Researcher: Which surface of the target does this minibinder cover?

Modeller: An arginine-rich loop and helix with exposed leucines, plus parts of the neighbouring helices, on a DUF6477 family protein from uncultured Celeribacter sp. All structures and binding outcomes here are predictions, with no measured affinities behind them.

Researcher: The target sequence is: MSSALLQLNRLRRPRLLLRAARLGVPQYCRARTLKRLLPDKRHAPGEQILRALLILEQDLDHARRARDAQYESARHVEVLIALLSEAGRLAAVPAIPFPGMAVPPPPQTAVGIGKTTW

The 66-residue starting binder is: PKRPPGYRTVLANLREAAAKGSLETYLRILGQWLKAVAETPEAREEAEEEDVTWAEVDRELEEEAA

Computed backbone of the complex, before any changes:
């Protein structure tokens, strides 16, 4: 669990992809997005969801580096948006909504999701 | 002397698209623009840039808001 959050926080990807993902986070709709990305696991515990999203993201990054003809940047950004959002939910640990203990994506300090003191 | 208008235009339009549309609309627009950018010389130059972290991107976005 903490390994997955650390891996996410240390992720290095093209600037345009990360900027697009960060700007898209406020539009994240968990139910619709997870139904599309993880139809079989969308009701799983948050840690399982986060791990599954990391696998998808790593596969997409591999495809990007390999210049796979099936690779699409928009799907990669969608997975990154979901990763950021789901990591924030897991790091906060409150049910929903968050009562203010975590540093969620809205404060523009996404780095705080997995690394900072709460 | 300037970077292609498509790249900067994409970034500016991303903020507007994210503010106005649903996630599905945002991703559709994004896909169209990124495909168009990828066919430019500037996209090849960008592909050779070092990858960055979330911290670097957050700092850049914060500075742009200032």
């Amino acid at each position: 669990m903490s390994s997955a959050l650390l891996q996410l926080n240390r992720l290095r990807r093209p600037r345009l992809l990360l900027r697009a993902a960060r700007l898209g986070v406020p539009q994240y709709c968990r139910a619709r997005t997870l139904k599309r990305l993880l139809p079989d696991k969308r009701h799983a515990p948050g840690e399982q969801i986060l791990r599954a999203l990391l696998i998808l993201e790593q596969d997409l990054d591999h495809a990007r580096r390999a210049r796979d003809a099936q690779y699409e940047s928009a799907r990669h950004v969608e997975v990154l948006i979901a990763l950021l959002s789901e990591a924030g939910r897991l790091a906060a640990v409150p049910a929903i909504p968050f009562p203010g203990m975590a540093v969620p994506p809205p404060p523009q300090t996404a780095v705080g999701i997995g690394k900072t003191t709460w | 002397p300037k970077r292609p208008p498509g790249y900067r235009t994409v970034l500016a339009n991303l903020r507007e698209a994210a503010a106005k549309g649903s996630l599905e609309t945002y991703l559709r627009i994004l896909g169209q623009w990124l495909k168009a950018v990828a066919e430019t010389p500037e996209a090849r130059e960008e592909a050779e840039e070092e990858d960055v972290t979330w911290a670097e991107v957050d700092r850049e976005l914060e500075e742009e808001a200032a």

How does the candidate Y7F/W33Y/D51M/W54D fare?

Modeller: It scores above the start and becomes the running best, carrying all four replacements forward. Binder Phe7 extends its reach from target Leu16 to Arg19 and Leu23, and binder Tyr33 gains target Leu16. Binder Met51 trades salt bridges with target Arg64 and Arg65 for contact with Pro14. Binder Asp54 gives up tryptophan's broad packing but pairs with target Arg22. No single replacement can take the credit.

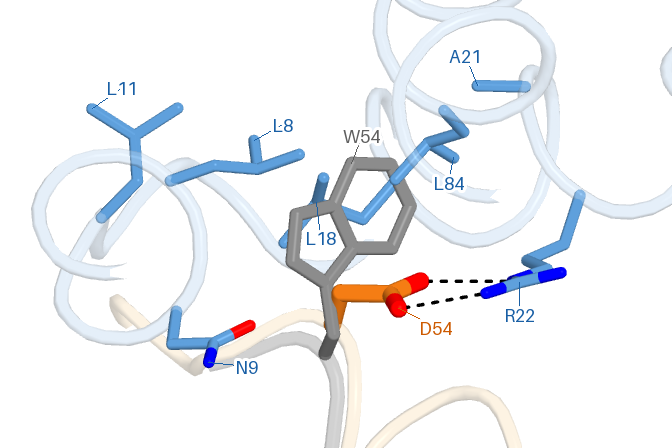
W54D near target Arg22 and Leu84, with the old side chain gray, the new one orange and target residues blue. Only one of the repeated predictions is pictured each time, with dashes for its possible hydrogen bonds; the discussion ignores those that don't recur across predictions.

Researcher: What about R8M/Y26H/V52I?

Modeller: It scores far below the running best, and no reliable complex emerges. Binder Tyr26 had hydrogen-bonded to the target's Ala20 backbone; the shorter histidine might not reach, but that is conjecture.

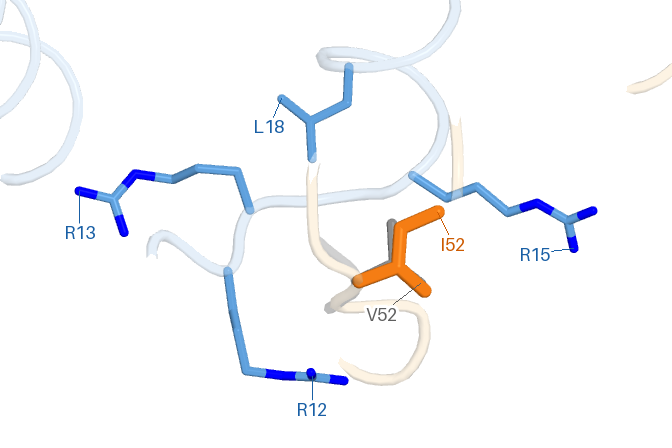
V52I beside target Arg13 and Arg15.

Researcher: And L27T/V52A/D54R/L61F?

Modeller: That scores far below too. Binder Thr27 loses leucine's packing against target Val77 and Glu78, and binder Arg54 forfeits the bridge to target Arg22. These losses may outweigh binder Phe61's wider contacts, while binder Ala52 preserves valine's.

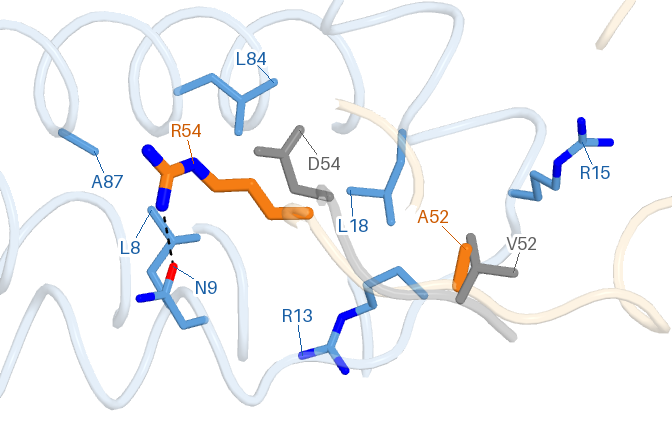
D54R and V52A near target Asn9, Arg13 and Leu84.

Researcher: How does E24D/L34M/V57A compare?

Modeller: It scores below the running best. Binder Asp24 and Met34 keep their partners, but binder Ala57 holds only target Leu18, losing Arg19. The smaller side chain may cover that patch less well.

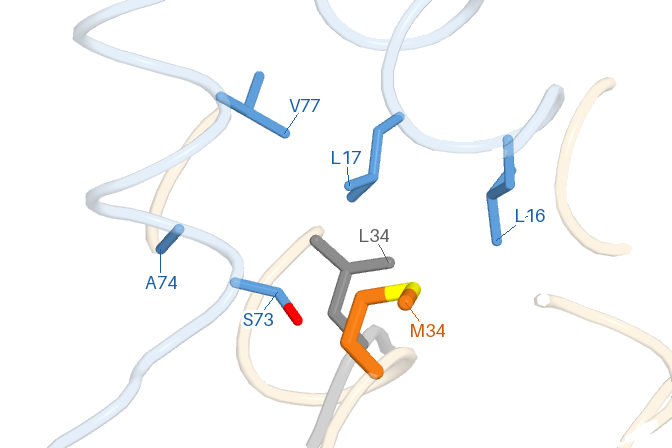
L34M near target Leu16 and Ser73.

Researcher: What happens with E24L/Y26L/E56D?

Modeller: This candidate also scores below. Binder Leu24 cannot form glutamate's salt bridges to target Arg32 and Arg36, and binder Leu26 has no hydroxyl for the target's Ala20 backbone. Either loss could matter; binder position 56 had little contact to lose.

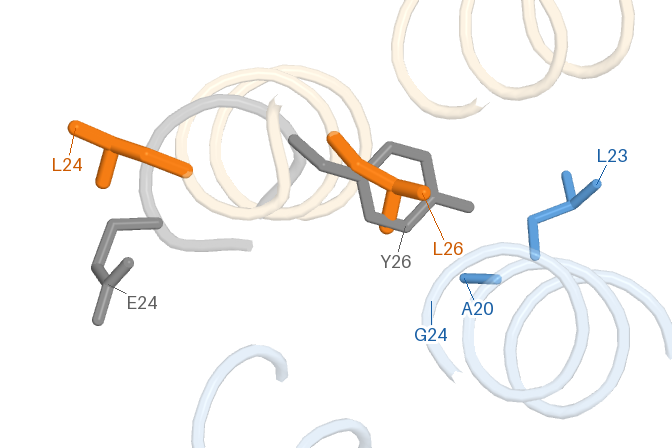
Y26L and E24L with target Ala20, Leu23 and Gly24, the old binder overlaid on the new pose.

Researcher: And A19S/E60Q?

Modeller: It scores about level, so the running best stays. Binder position 19 still only grazes target Gln27. Binder Gln60 loses a salt bridge to target Arg15, suggesting that this pairing is dispensable here.

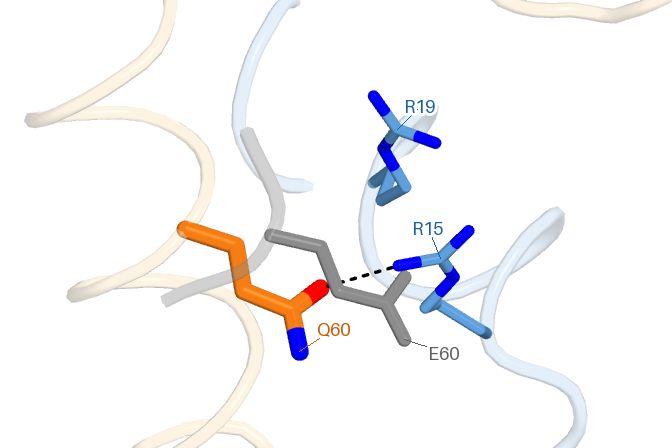
E60Q beside target Arg15 and Arg19.

Researcher: What does F7Q/R44W/L61Y/E64W do?

Modeller: It scores far below the running best. Polar Gln7 in the binder loses phenylalanine's packing against target Leu16, Arg19 and Leu23. Binder Trp44 moves to target Arg64, while binder Tyr61 and Trp64 find no steady partner, giving up target Arg22 and Arg19.

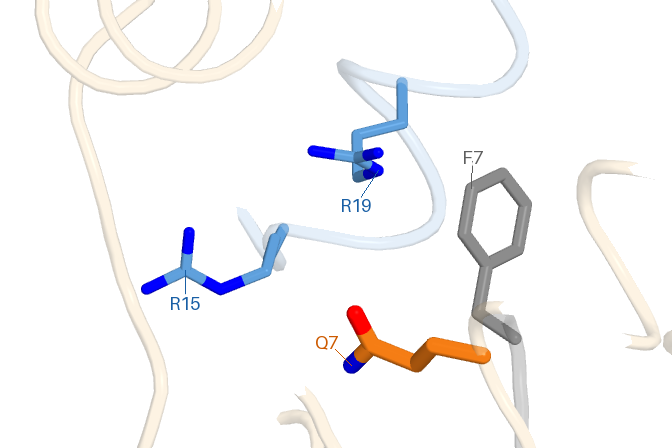
F7Q near target Arg15 and Arg19, the old binder overlaid on the new pose.

Researcher: How about F7Y/V57A?

Modeller: The pair scores far below. Binder Tyr7 hydrogen-bonds to target Arg19 but leaves target Leu23, and binder Ala57 again loses target Arg19. These modest changes don't explain so large a drop.

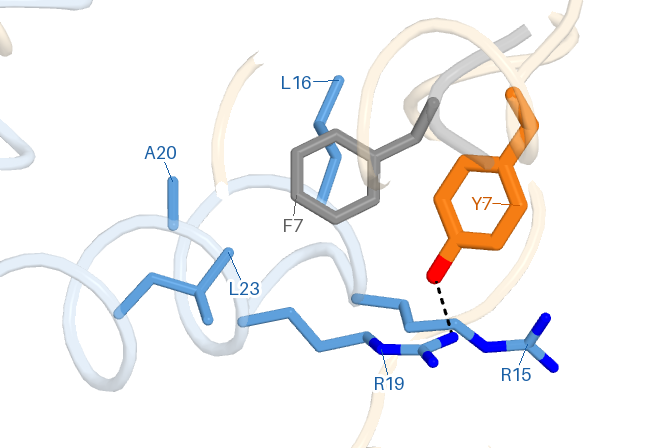
F7Y among target Leu16, Arg19 and Leu23.

Researcher: And R15S/L23N/E24S/L27I?

Modeller: Again the candidate scores far below. Binder Ser15 loses target Leu23, binder Ser24 loses the salt bridges, and binder Ile27 slips off target Val77 and Glu78. Binder Asn23 still meets target Gln27. Shorter or differently branched side chains probably loosen this end of the interface.

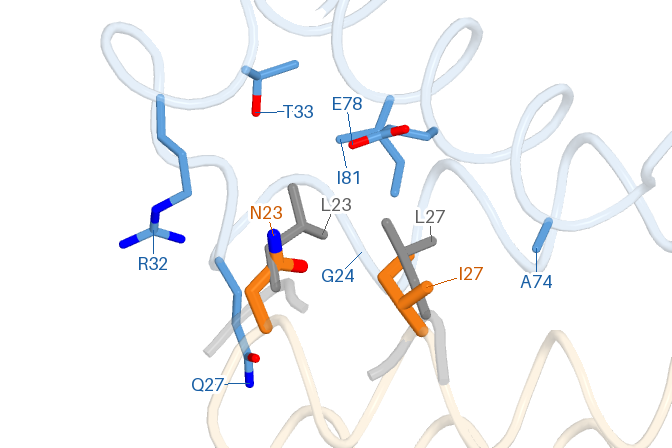
L23N and L27I near target Gln27, Glu78 and Ile81.

Researcher: Where does R8M/L23F/E48S/E56F land?

Modeller: Far below the running best. Both new phenylalanines find extra contacts, but the binder shifts, and its Phe7 leaves target Arg19 and Leu23. Binder Ser48 also loses salt bridges to target Arg64 and Arg67. The added packing apparently fails to compensate.

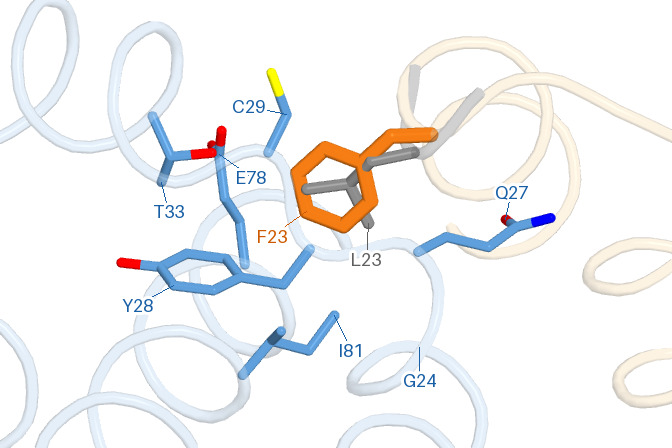
L23F among target Gln27, Tyr28, Glu78 and Ile81.

Researcher: What about V37L/E50K?

Modeller: It scores below. Binder position 37 still just brushes target Leu16. Binder Lys50 keeps the backbone hydrogen bond with target Arg15 but loses the packing and salt bridge, and a positive charge plausibly suits that neighbour poorly.

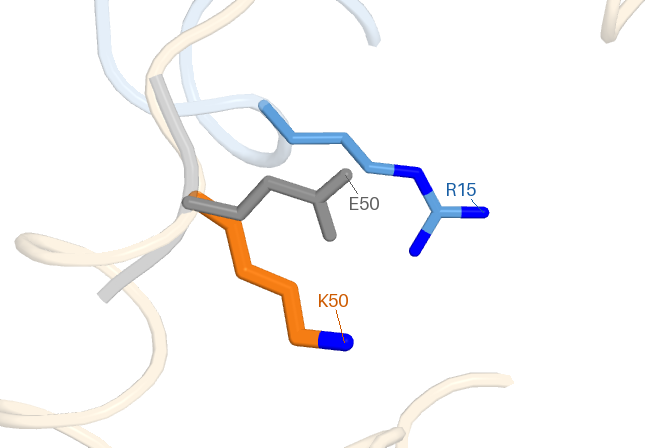
E50K beside target Arg15.

Researcher: And L30W/E48Q/V57N?

Modeller: Those score far below the running best. Binder Trp30 trades target Val77 for Leu16, neutral binder Gln48 loses the salt bridges, and polar binder Asn57 comes away from target Leu18 and Arg19. Any of these could contribute.

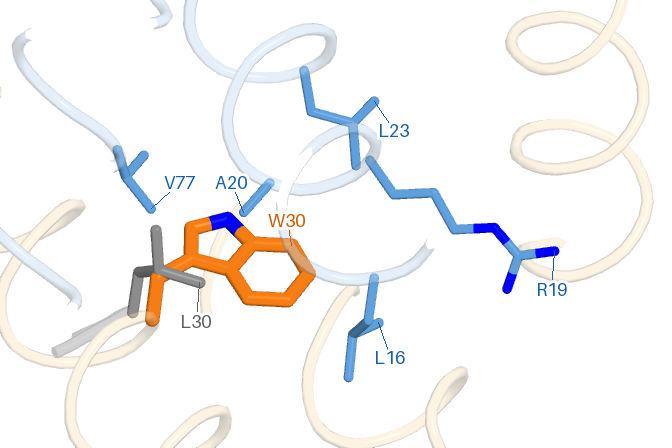
L30W near target Leu16, Ala20 and Val77.

Researcher: How does L34D/E48A do?

Modeller: It scores far below. Binder Asp34 keeps target Ser73 but loses Leu16, probably because a carboxylate makes a poor partner for leucine. Binder Ala48 cannot pair with target Arg64 or Arg67.

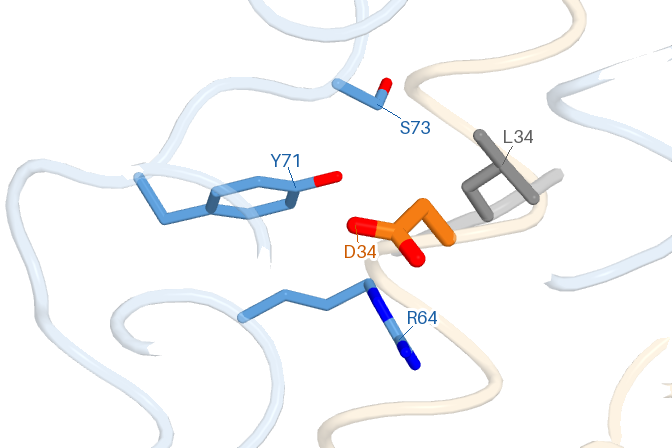
L34D near target Tyr71 and Ser73, the old binder overlaid on the new pose.

Researcher: What of L11M/A47V/V57A?

Modeller: This one scores below the running best. Binder Met11 adds target Arg19, while binder Val47 and Ala57 keep their partners. Those contacts don't explain the decline, though elsewhere binder Phe7 loses target Leu23.

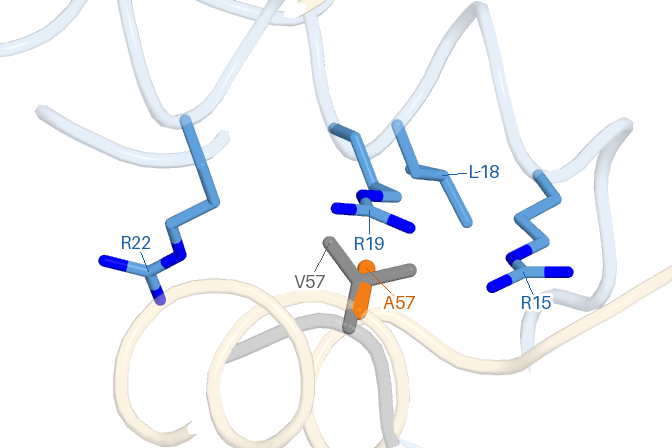
V57A beside target Leu18 and Arg19.

Researcher: And G21H/R44Y/V52E?

Modeller: It scores far below, even though binder Glu52 adds a salt bridge to target Arg15. Binder His21 and Tyr44 hardly engage the target. Binder Phe7, Leu11 and Tyr26 all lose target Leu23, which may cost more than the bridge provides.

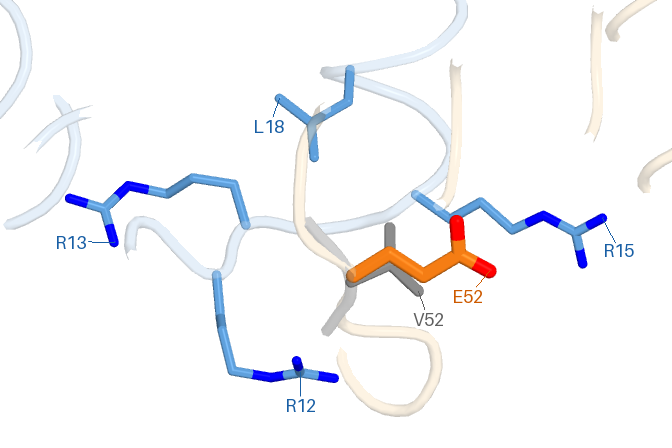
V52E near target Arg13 and Arg15.

Researcher: How does R44K/V57I compare?

Modeller: It scores below. Binder Lys44 remains a positive charge near target Arg67, now without arginine's packing. Binder Ile57 adds target Arg22, but binder Phe7 and Leu11 lose target Leu23, so even conservative replacements may disturb the fit.

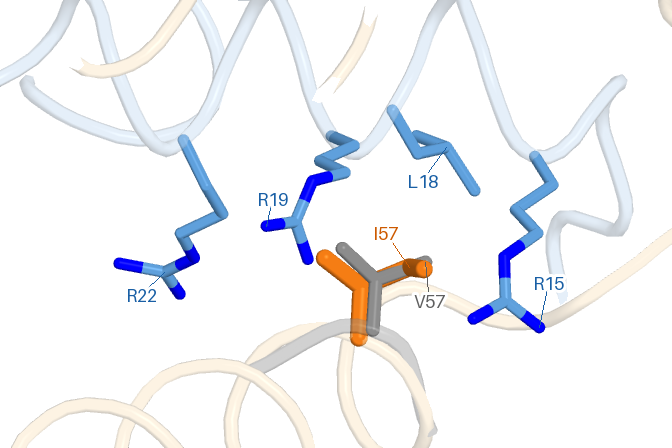
V57I among target Leu18, Arg19 and Arg22.

Researcher: What happens with A19V/L23A/E56F?

Modeller: It scores far below the running best, with no dependable placement of the binder. Binder Leu23 had rested against target Gln27, and the other two positions were peripheral. The cause remains unclear.

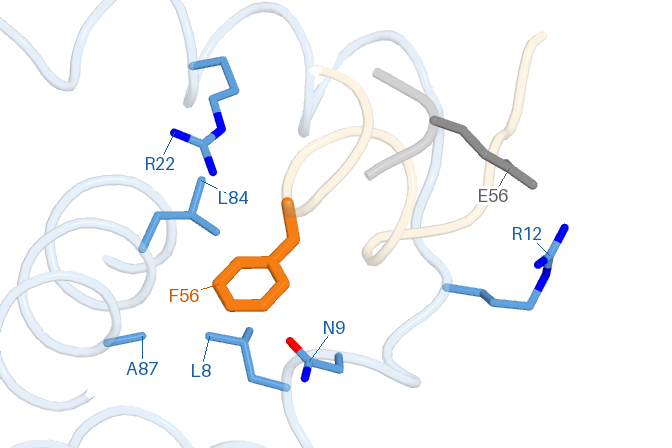
E56F near target Asn9 and Arg12, the variant overlaid on the earlier design's pose.

Researcher: And L30A/E50Y/L61F?

Modeller: This candidate scores above the running best and takes its place. Binder Phe61 spans target Arg19, Arg22 and Leu23, where leucine met only Arg22. Binder Tyr50 keeps its packing and backbone bond with target Arg15 without the salt bridge, while binder Ala30 gives up most of its contact. Aromatic rings lie well against arginine, which may help, although L61F also appeared in a much poorer candidate.

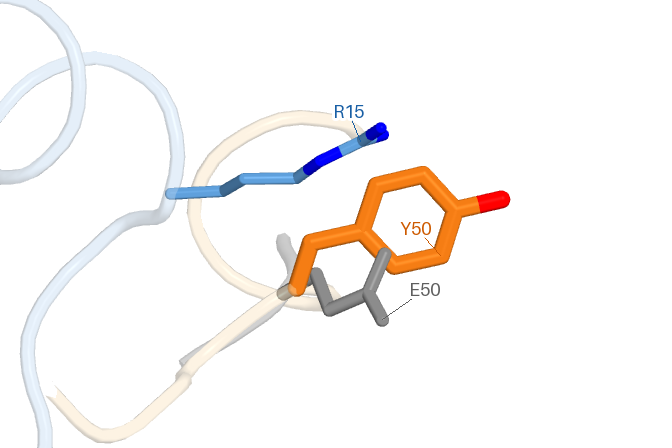
E50Y beside target Arg15.

Researcher: What does K35N/E56Q do on that background?

Modeller: It scores above, and both replacements are kept. Binder Asn35 hydrogen-bonds to target Ser73, which lysine only skimmed. Binder Gln56 loses a salt bridge that glutamate had by now formed with target Arg12, and binder Tyr50 loses its backbone bond. The new hydrogen bond may outweigh both losses, but its effect isn't isolated.

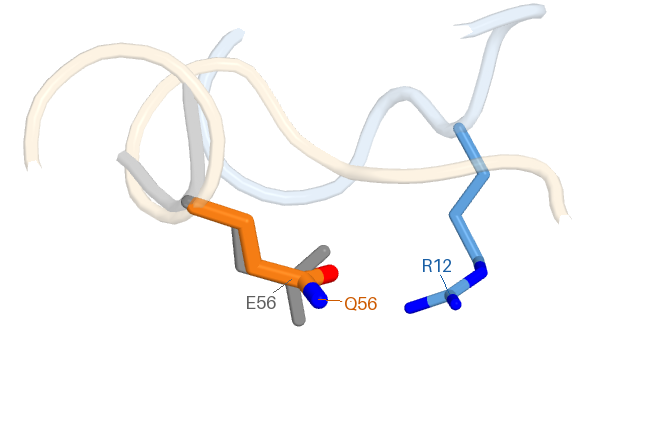
E56Q beside target Arg12.

Researcher: Which design is best overall?

Modeller: That one, which carries Y7F/L30A/W33Y/K35N/E50Y/D51M/W54D/E56Q/L61F and scores far above the start, with a confidently predicted interface.

Its sequence is: PKRPPGFRTVLANLREAAAKGSLETYLRIAGQYLNAVAETPEAREEAEEYMVTDAQVDREFEEEAA

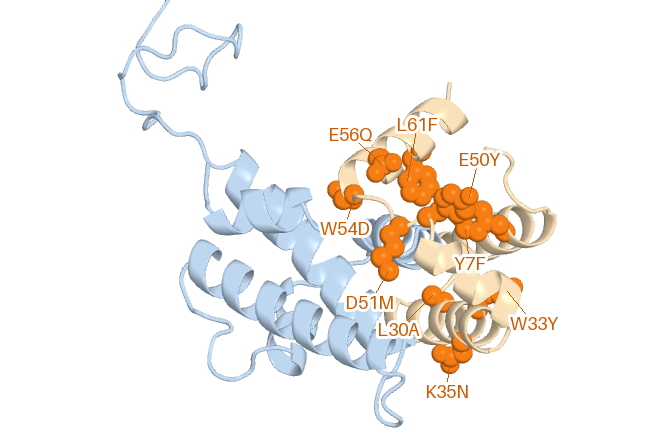
The final complex, with the target pale blue, the binder pale orange and side chains changed from the start as orange spheres.

Researcher: So what does this target want from a binder?

Modeller: The predictions favor hydrophobic cover along the target helix from Leu16 to Leu23. The binder supplies it through rings at Phe7, Tyr26 and Phe61 and aliphatic side chains at Leu34 and Val57, while its Leu27 covers target Val77 nearby.

Around that patch, they favor acids facing arginines: binder Glu24, Glu48, Asp54 and Glu64 pair with target Arg32, Arg64, Arg22 and Arg19, respectively. Hydrogen bonds join binder Tyr26 to the target's Ala20 backbone, binder Asn35 to target Ser73, and the backbone of binder Met51 and Val52 to target Arg12 and Arg13.

Because replacements always come in groups, the cautions are inferences. In the binder, the predictions favor keeping Leu23, Glu24, Glu48, Val52 and Val57. They also favor avoiding positive charge at 50 and 54, polar side chains at 7, 27 and 34, and added bulk that shifts the binder off its central patch.